The residue that stands out on this site is a tyrosine at the start of a short Tyr-Pro strand, with an apolar patch of leucine, isoleucine and methionine beside it and an arginine and two aspartates at the rim. It belongs to a bacterial EfeO-type cupredoxin-like domain-containing protein, and the binder is an antibody Fv.

Target: MLGSDGDGTGSGETVHLNIPANASDRLAKGRDVPQIPDRITGTVGDTLLIRNRDRSTQVVAGYPISPGQTLRIPLNRAGNYETTCTAHADDSIEMVISE
Starting binder: VH: QVQLVQSGAEVKKPGASVKVSCKASGYTFEAYPIHWVRQAPGQGLEWIGEFFALFDAANYNEKFKSKATMTVDTSTNTAYMELSSLRSEDTAVYYCASAIYSKRAGYFYYWGQGTLVTVSS VL: DIQMTQSPSSLSASVGDRVTITCSASSSISSVYWYQQKPGKAPKLLIYDTSKLQSGVPSRFSGSGSGTDYTFTISSLQPEDIATYYCQQAFNNYWTFGQGTKVEIK

Here is the predicted structure of the unmutated complex.
């Protein structure tokens, strides 16, 4: 499927999210990983690009992301979502995707 | 407990289409991507692609972009893969799989039991 | 496309033997997964992130490697380890599997 039918959008933005190499060390000490925000915002047609530079698998947006892996998620559906994020103490992150 | 239960075996003629289903239970279906993998008789594993219902996002192996269409029905927690223009080399067992995170166990890959699709004249 | 080449294609060993399987990537990658598949069954993940054992997997299984060269080892082969083993990479959202290594008991 190309872009979403009916939205008529052209190019979208890329939302970058980098899991730092020290993420596991910070989480083991009960600290936040500040490079991972409490909320990801975007619009339909954007791409969420996640790179994991940490030595351990981290879960972001419900996706397990291996060390060194890059994940590209097309944001094709508007809404407010709570998704899994191991970089936060409550294992969740808010995602707000507008039309 | 997490389960992925696939539809039964199919026998098709060349040129036909088939739609394989994968019904999920035991977790929040739309919050995790579903992968599809095939295995021809006596052969290795071949990744077809993944679909993430929450984002309506698909990522296909380029080899399968014109062959496979992945969809979901969140009201029944079921993933579908349709294969079009079937040829004899499409004969394979087709698997669905998902990686589910839990706080206790981390993440696990769960696999369906597989669906044999046989394409013969 | 990153190709994964396993060696050997098959092997036969005695109970208690150390078994080693290698997997080479066509270009540098950061980690591999190792799966076990028994006849008529779906694959089972044994090792993720190159060297980390999945929950419930016996410690006789191990993995190591970096760059293009990765190794999977069964330290003391058991009868229940008769299976085909696959390496897999997931770099850049694409899964690529090795062709498999069939392990049998003499």

Residues are counted straight along each chain, not by an antibody numbering scheme. H: and L: mark the binder's heavy and light chains; residues without a prefix are the target's. All structures and binding changes here are a computational model's predictions, not observations.

That tyrosine is Tyr63. In the starting model, H:Glu50 hydrogen-bonds to it, while H:Pro33 and H:Phe52 pack on it. H:Phe55 sits on Ala61, Ile73, Leu75 and Met95, H:Leu54 covers Tyr81, and H:Tyr101 reaches Val59, Thr84, Thr86 and Asp91. The light chain contributes mostly polar contacts around Thr57, Ser66 and Pro67. The starting binder is the first current lead.

The first variant carries H:E50R. H:Glu50, in CDR-H2, both hydrogen-bonds to Tyr63 and packs against it. The variant is predicted to bind more weakly, so the lead stays. H:Arg50 still packs on Tyr63 but makes no hydrogen bond to it, and that lost polar contact is a likely reason.

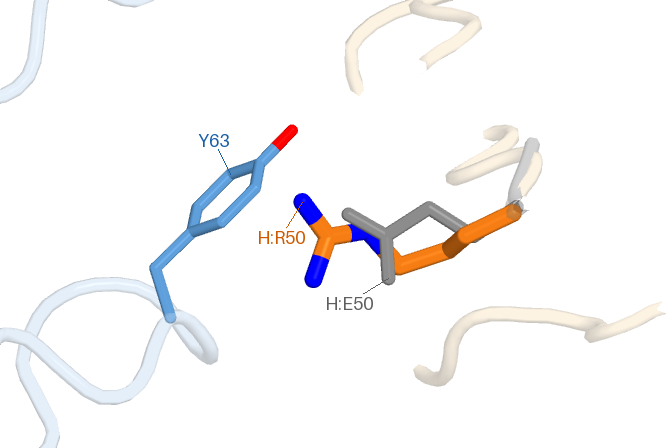
H:E50R, with the old binder laid onto the new pose: old side chain gray, new one orange, target Tyr63 blue. In every panel, a dashed line is a polar contact in that particular model; the discussion ignores those that don't recur across predictions.

The next variant pairs H:P33A with L:N93V. H:Pro33 packs on Tyr63 from CDR-H1, and L:Asn93 packs on Leu71 from CDR-L3. Computed binding goes up, and this double mutant becomes the current lead. H:Ala33 keeps the Tyr63 contact, L:Val93 now touches Thr70, and H:Phe52 picks up Leu71 and Ile73. The two mutations arrive together, and the contacts don't show which one matters.

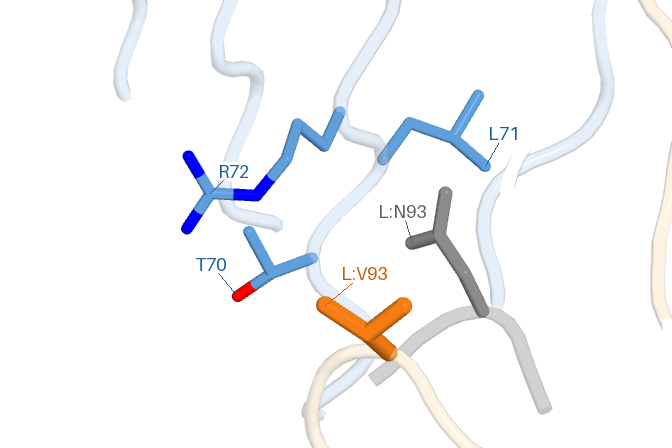
L:N93V near target residues Thr70, Leu71 and Arg72.

H:A33P now puts proline back at position 33 while L:Val93 stays. H:Ala33 packs on Tyr63. The variant comes out behind in the prediction and is dropped. H:Pro33 also packs on Tyr63, but H:Phe52 loses Leu71. The local contacts hardly change, so they explain little of this result.

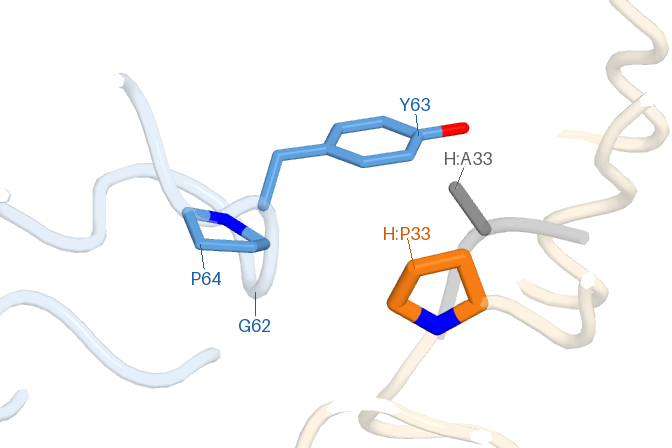
H:A33P near target residues Gly62, Tyr63 and Pro64.

H:A57V enlarges a small CDR-H2 side chain that rests on Pro74. On its own in the current lead, it is expected to hurt, and the lead is unchanged. H:Val57 still packs on Pro74, but the modelled pose moves: H:Ala33 loses Tyr63, and H:Phe52 loses Leu71 and Ile73. The extra bulk may be what pushes the antibody out of its earlier position.

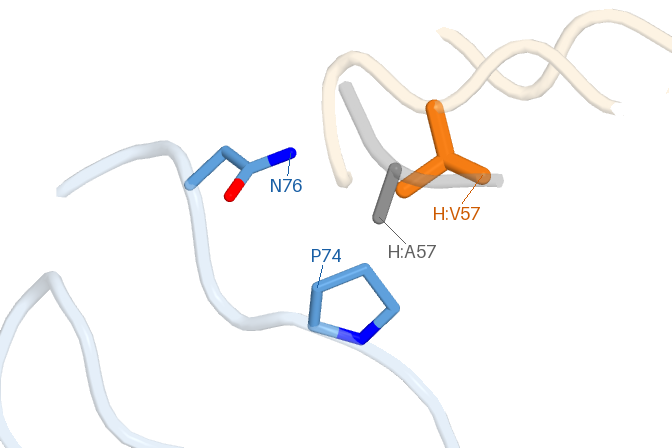
H:A57V near target residues Pro74 and Asn76.

A triple variant combines H:A33P, H:F52H and H:A57V. In the current lead, H:Ala33 packs on Tyr63, H:Phe52 on Tyr63, Leu71 and Ile73, and H:Ala57 on Pro74. The trio is predicted to bind more tightly and becomes the current lead. The pose shifts again. H:Pro33 touches Gly62 and Tyr63, H:Val57 stays on Pro74, and the side chain of H:His52 hydrogen-bonds to the backbone of Ala61 while packing on Tyr63. H:Glu50 also regains its hydrogen bond to Tyr63. These polar contacts may outweigh the lost apolar ones, but no single mutation can be credited.

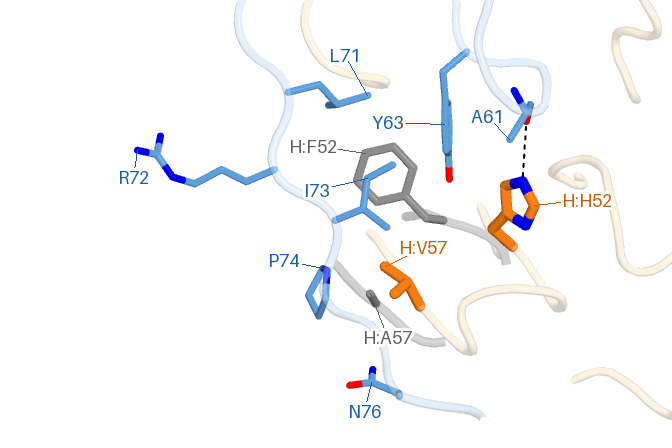
H:F52H and H:A57V near target residues Ala61, Tyr63, Leu71, Arg72, Ile73, Pro74 and Asn76.

H:L54P changes the CDR-H2 leucine that packs on Tyr81, Thr83 and Met95. Computed binding goes down, and the lead holds. H:Pro54 keeps only Tyr81, so the likely cost is apolar contact that the smaller ring doesn't replace.

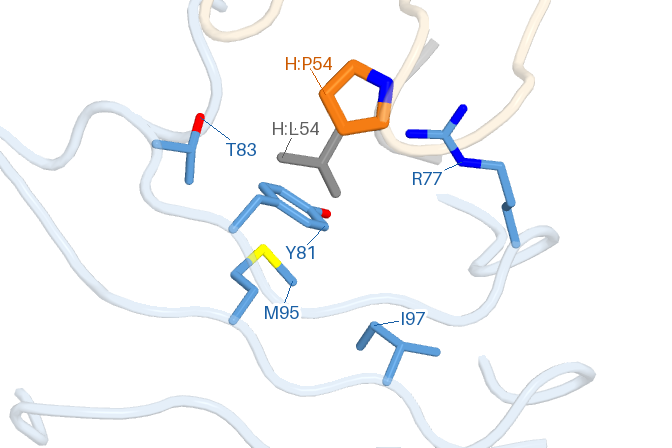
H:L54P near target residues Arg77, Tyr81, Thr83, Met95 and Ile97.

Another triple variant brings H:P33E, H:H52L and L:S30D. H:Pro33 packs on Gly62 and Tyr63, H:His52 hydrogen-bonds to the Ala61 backbone and packs on Tyr63, and L:Ser30 touches Ser66. The set is predicted to be strongly harmful, and the lead is kept. H:Glu33 holds only Tyr63, H:Leu52 packs on Tyr63 and Leu71 without the hydrogen bond, and L:Asp30 moves to Pro67 and Gly68. The pose shifts, and H:Glu50 loses Tyr63 altogether. Repulsion between H:Glu33 and H:Glu50, both negatively charged, is one possible reason, though the three mutations aren't separated.

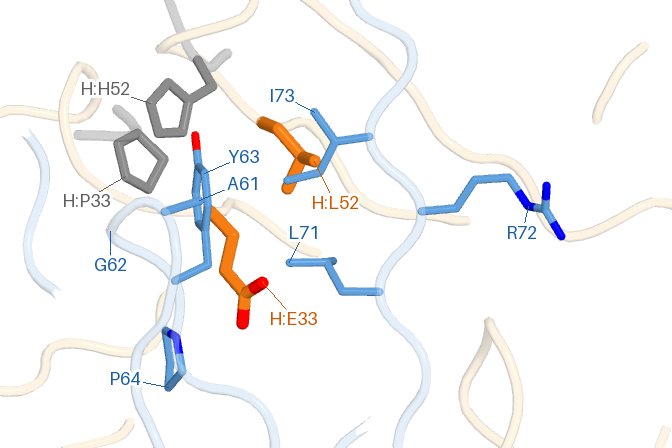
H:H52L and H:P33E near target residues Ala61, Gly62, Tyr63, Pro64, Leu71, Arg72 and Ile73.

H:P33V comes together with H:Y101D. H:Pro33 packs on Gly62 and Tyr63; H:Tyr101, in CDR-H3, packs on Val59, Thr84 and Thr86. The pair falls far behind in the prediction, so the lead doesn't change. H:Val33 keeps both of its contacts, whereas H:Asp101 keeps only Val59. Losing the large aromatic ring at 101 is the more visible damage, but the pair doesn't prove it is the cause.

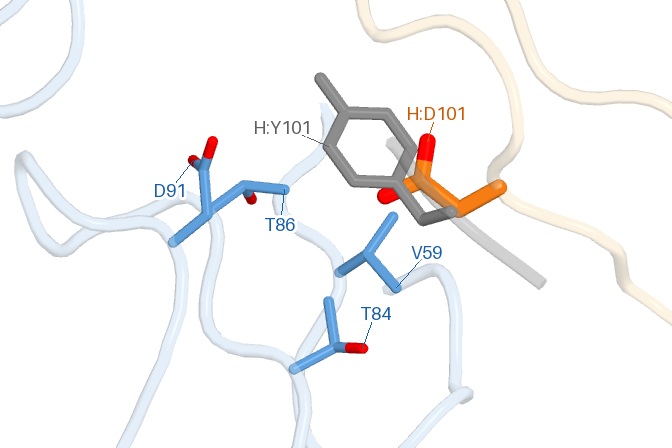
H:Y101D near target residues Val59, Thr84, Thr86 and Asp91.

The next variant has H:H52I, H:A53E and L:F91N. H:His52 makes the Ala61 and Tyr63 contacts described above, H:Ala53 hydrogen-bonds to Arg77 through its own backbone, and L:Phe91 packs on Gln69. Together they are expected to hurt, and the lead remains. H:Glu53 adds a salt bridge with Arg77, but H:Ile52 only packs on Tyr63 and L:Asn91 makes little contact with Gln69. The isoleucine side chain can't hydrogen-bond to the Ala61 backbone, which may be part of the loss.

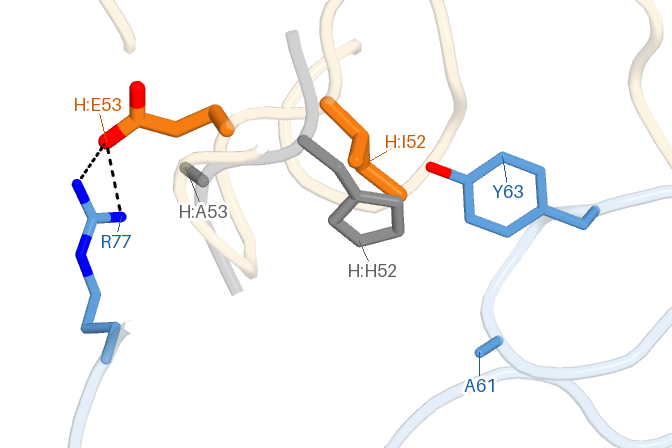
H:H52I and H:A53E near target residues Ala61, Tyr63 and Arg77.

H:A53E returns alongside H:F55L and L:D49Q. H:Ala53 has its backbone hydrogen bond to Arg77, H:Phe55 packs on Leu48, Ala61, Tyr63, Ile73, Leu75 and Met95 and pairs backbone to backbone with Asn76, and L:Asp49 lightly touches Thr57. The trio is predicted to be harmless, with no clear change in binding, and the lead stays. H:Glu53 again forms the Arg77 salt bridge, L:Gln49 hydrogen-bonds to Thr57 and packs on it, and H:Leu55 makes only loose contacts. The new polar contacts may offset the thinner packing.

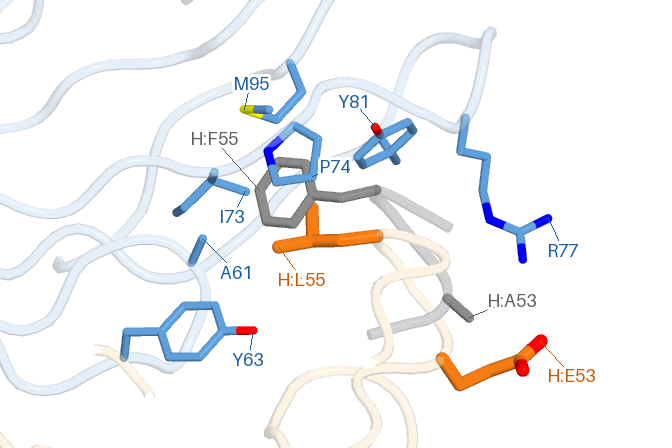
H:F55L and H:A53E near target residues Ala61, Tyr63, Ile73, Pro74, Arg77, Tyr81 and Met95.

H:V57A and L:V93N restore the starting residues at two positions. H:Val57 packs on Pro74, and L:Val93 on Tyr63 and Leu71. Computed binding stays about level, and the lead is retained. H:Ala57 and L:Asn93 touch the same target residues as before, which fits the flat result.

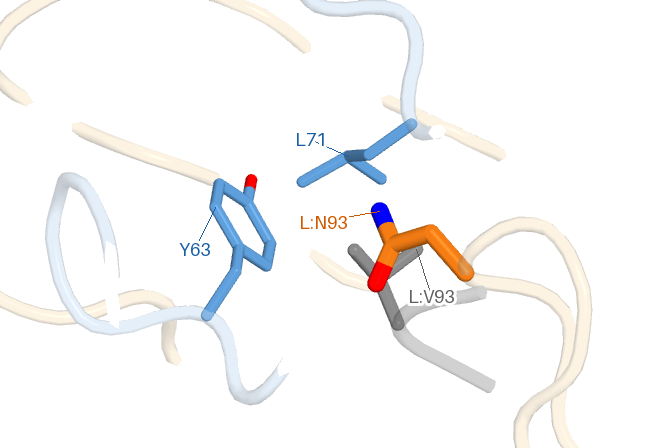
L:V93N near target residues Tyr63 and Leu71.

H:E50M is paired with H:Y101T. H:Glu50 hydrogen-bonds to Tyr63 and packs on it; H:Tyr101 packs on Val59, Thr84 and Thr86. The variant is predicted to bind more weakly and isn't adopted. H:Met50 has only slight contact with Tyr63, and H:Thr101 keeps Val59 alone. Both side chains give up contacts, which probably accounts for the drop, but their shares can't be told apart.

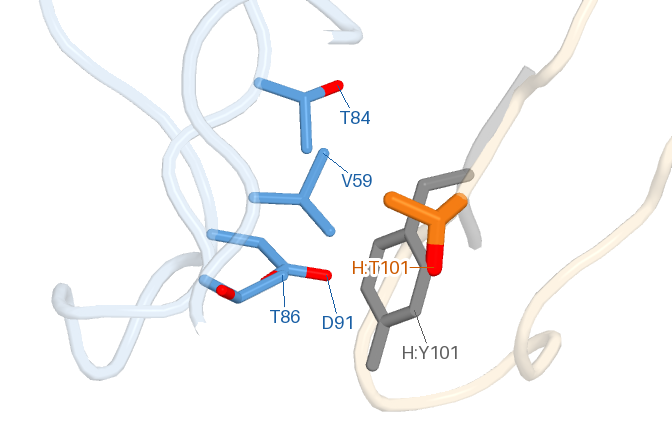
H:Y101T near target residues Val59, Thr84, Thr86 and Asp91.

Two CDR-H1 neighbors change next, as H:Y32W and H:P33G. H:Tyr32 hydrogen-bonds to Thr84, and H:Pro33 packs on Gly62 and Tyr63. The prediction is a large loss, and the lead stands. H:Trp32 packs on Ala61, Gly62 and Thr84 without the hydrogen bond, while H:Gly33 has no lasting contact with the target. Glycine has no side chain to cover Tyr63, a plausible contributor.

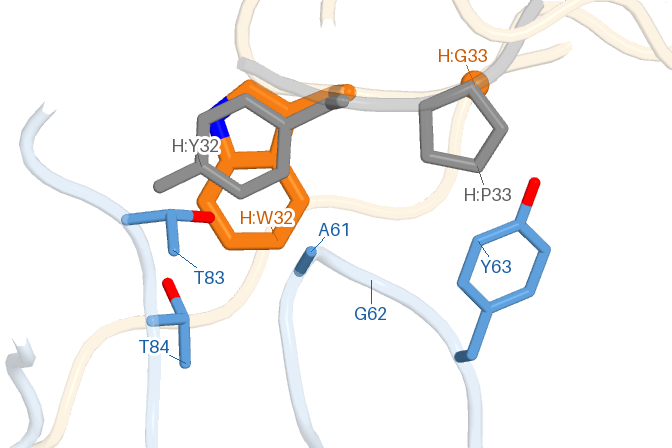
H:Y32W and H:P33G near target residues Ala61, Gly62, Tyr63, Thr83 and Thr84.

H:H52F, made alone, removes the histidine that hydrogen-bonds to the Ala61 backbone and packs on Tyr63. It is predicted to bind far more weakly, so the histidine stays. H:Phe52 packs on both Ala61 and Tyr63, but its side chain can't hydrogen-bond. In this setting, that polar contact seems worth more than extra apolar surface.

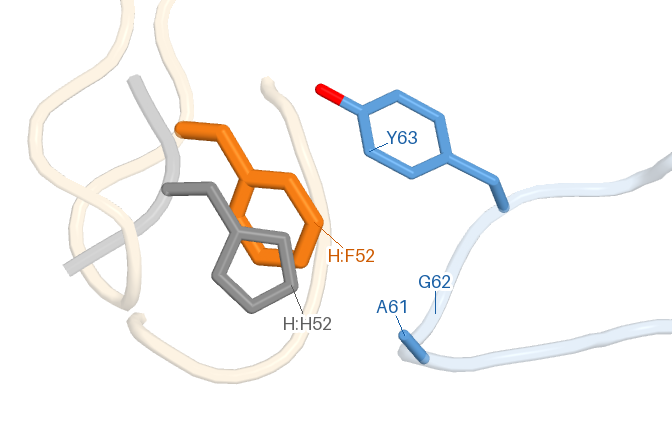
H:H52F near target residues Ala61, Gly62 and Tyr63.

H:Y107L joins L:F91T. H:Tyr107, in CDR-H3, packs on Val59 and Pro64; L:Phe91 packs on Gln69. The prediction shows no real difference, and the lead is kept. The pose shifts somewhat, yet H:Leu107 holds Val59 and Pro64, while L:Thr91 has only weak contact with Gln69. Leucine seems to supply enough apolar surface at 107.

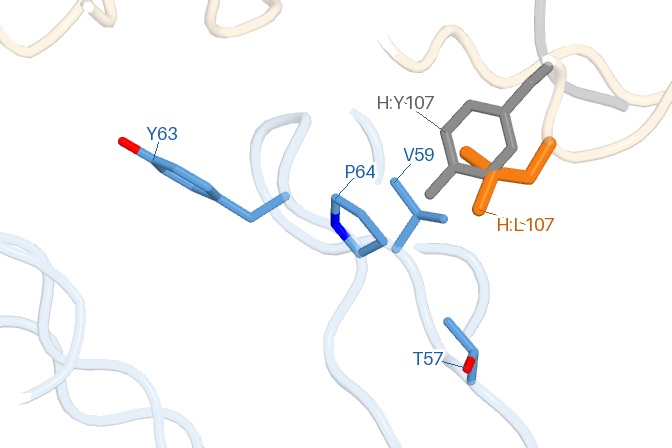
H:Y107L near target residues Thr57, Val59, Tyr63 and Pro64.

H:F55W is combined with L:S30D. H:Phe55 has the broad apolar contacts and Asn76 backbone pairing listed earlier, and L:Ser30 packs on Ser66. Computed binding drops sharply, and the lead survives. H:Trp55 adds a side-chain hydrogen bond to the Ala61 backbone and touches Tyr81, but loses Leu48 and Tyr63. L:Asp30 packs on Pro67 and Gly68, and H:Glu50 again loses Tyr63. Tryptophan may simply be too large here, though L:S30D could share the blame.

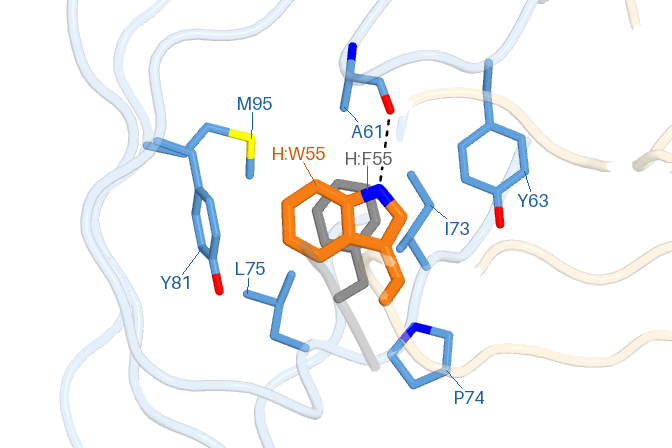
H:F55W near target residues Ala61, Tyr63, Ile73, Pro74, Leu75, Tyr81 and Met95.

L:A90Y changes a CDR-L3 alanine that makes only marginal contact with Pro64. This single mutation comes out ahead in the prediction and becomes the current lead. L:Tyr90 packs on Pro64, and the larger aromatic surface against the proline is the likely reason.

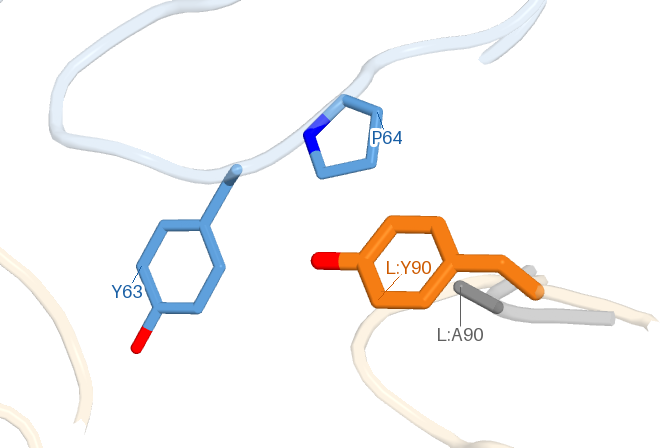
L:A90Y near target residues Tyr63 and Pro64.

That lead is the best design overall, predicted to bind far more tightly than the starting binder. It differs from the start by H:F52H, H:A57V, L:A90Y and L:N93V; position 33 is back to proline.

Best binder: VH: QVQLVQSGAEVKKPGASVKVSCKASGYTFEAYPIHWVRQAPGQGLEWIGEFHALFDVANYNEKFKSKATMTVDTSTNTAYMELSSLRSEDTAVYYCASAIYSKRAGYFYYWGQGTLVTVSS VL: DIQMTQSPSSLSASVGDRVTITCSASSSISSVYWYQQKPGKAPKLLIYDTSKLQSGVPSRFSGSGSGTDYTFTISSLQPEDIATYYCQQYFNVYWTFGQGTKVEIK

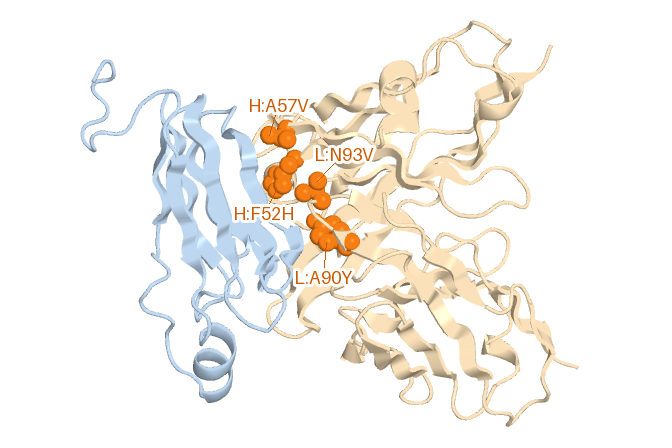
The whole final complex, target pale blue and binder pale orange, with the side chains that differ from the start as orange spheres.

What the predictions favor is a binder built around Tyr63. Position H:50 wants a side chain that can hydrogen-bond to it, as glutamate does; arginine alone loses ground, and so does methionine in a pair. At H:52, histidine suits the final setting, joining Tyr63 to the Ala61 backbone. Phenylalanine there is costly on its own, and leucine and isoleucine appear only in losing combinations. H:33 depends on context: alanine beats proline in an earlier lead, yet proline sits in the best design, and glutamate, valine and glycine all occur in variants that fall far behind.

Around that center, H:54 favors leucine over proline for its reach across Tyr81, Thr83 and Met95. H:55 wants an apolar side chain of moderate size: phenylalanine works, leucine is tolerated in a combination, and tryptophan is suspect. H:101 favors a large aromatic such as tyrosine, which spans Thr84, Thr86 and Asp91; aspartate and threonine both shrink that contact, though neither is tested alone. L:90 gains from tyrosine against Pro64, the clearest single improvement.

Other positions look more forgiving. H:107 accepts leucine alongside L:F91T, and H:57 and L:93 can return together to their starting residues with little change. A salt bridge from H:53 to Arg77 brings no clear benefit in either combination that has it. The things to avoid are losing the polar contacts at H:50 and H:52, trimming H:54 or H:101, and, more tentatively, placing acids at H:33 or L:30.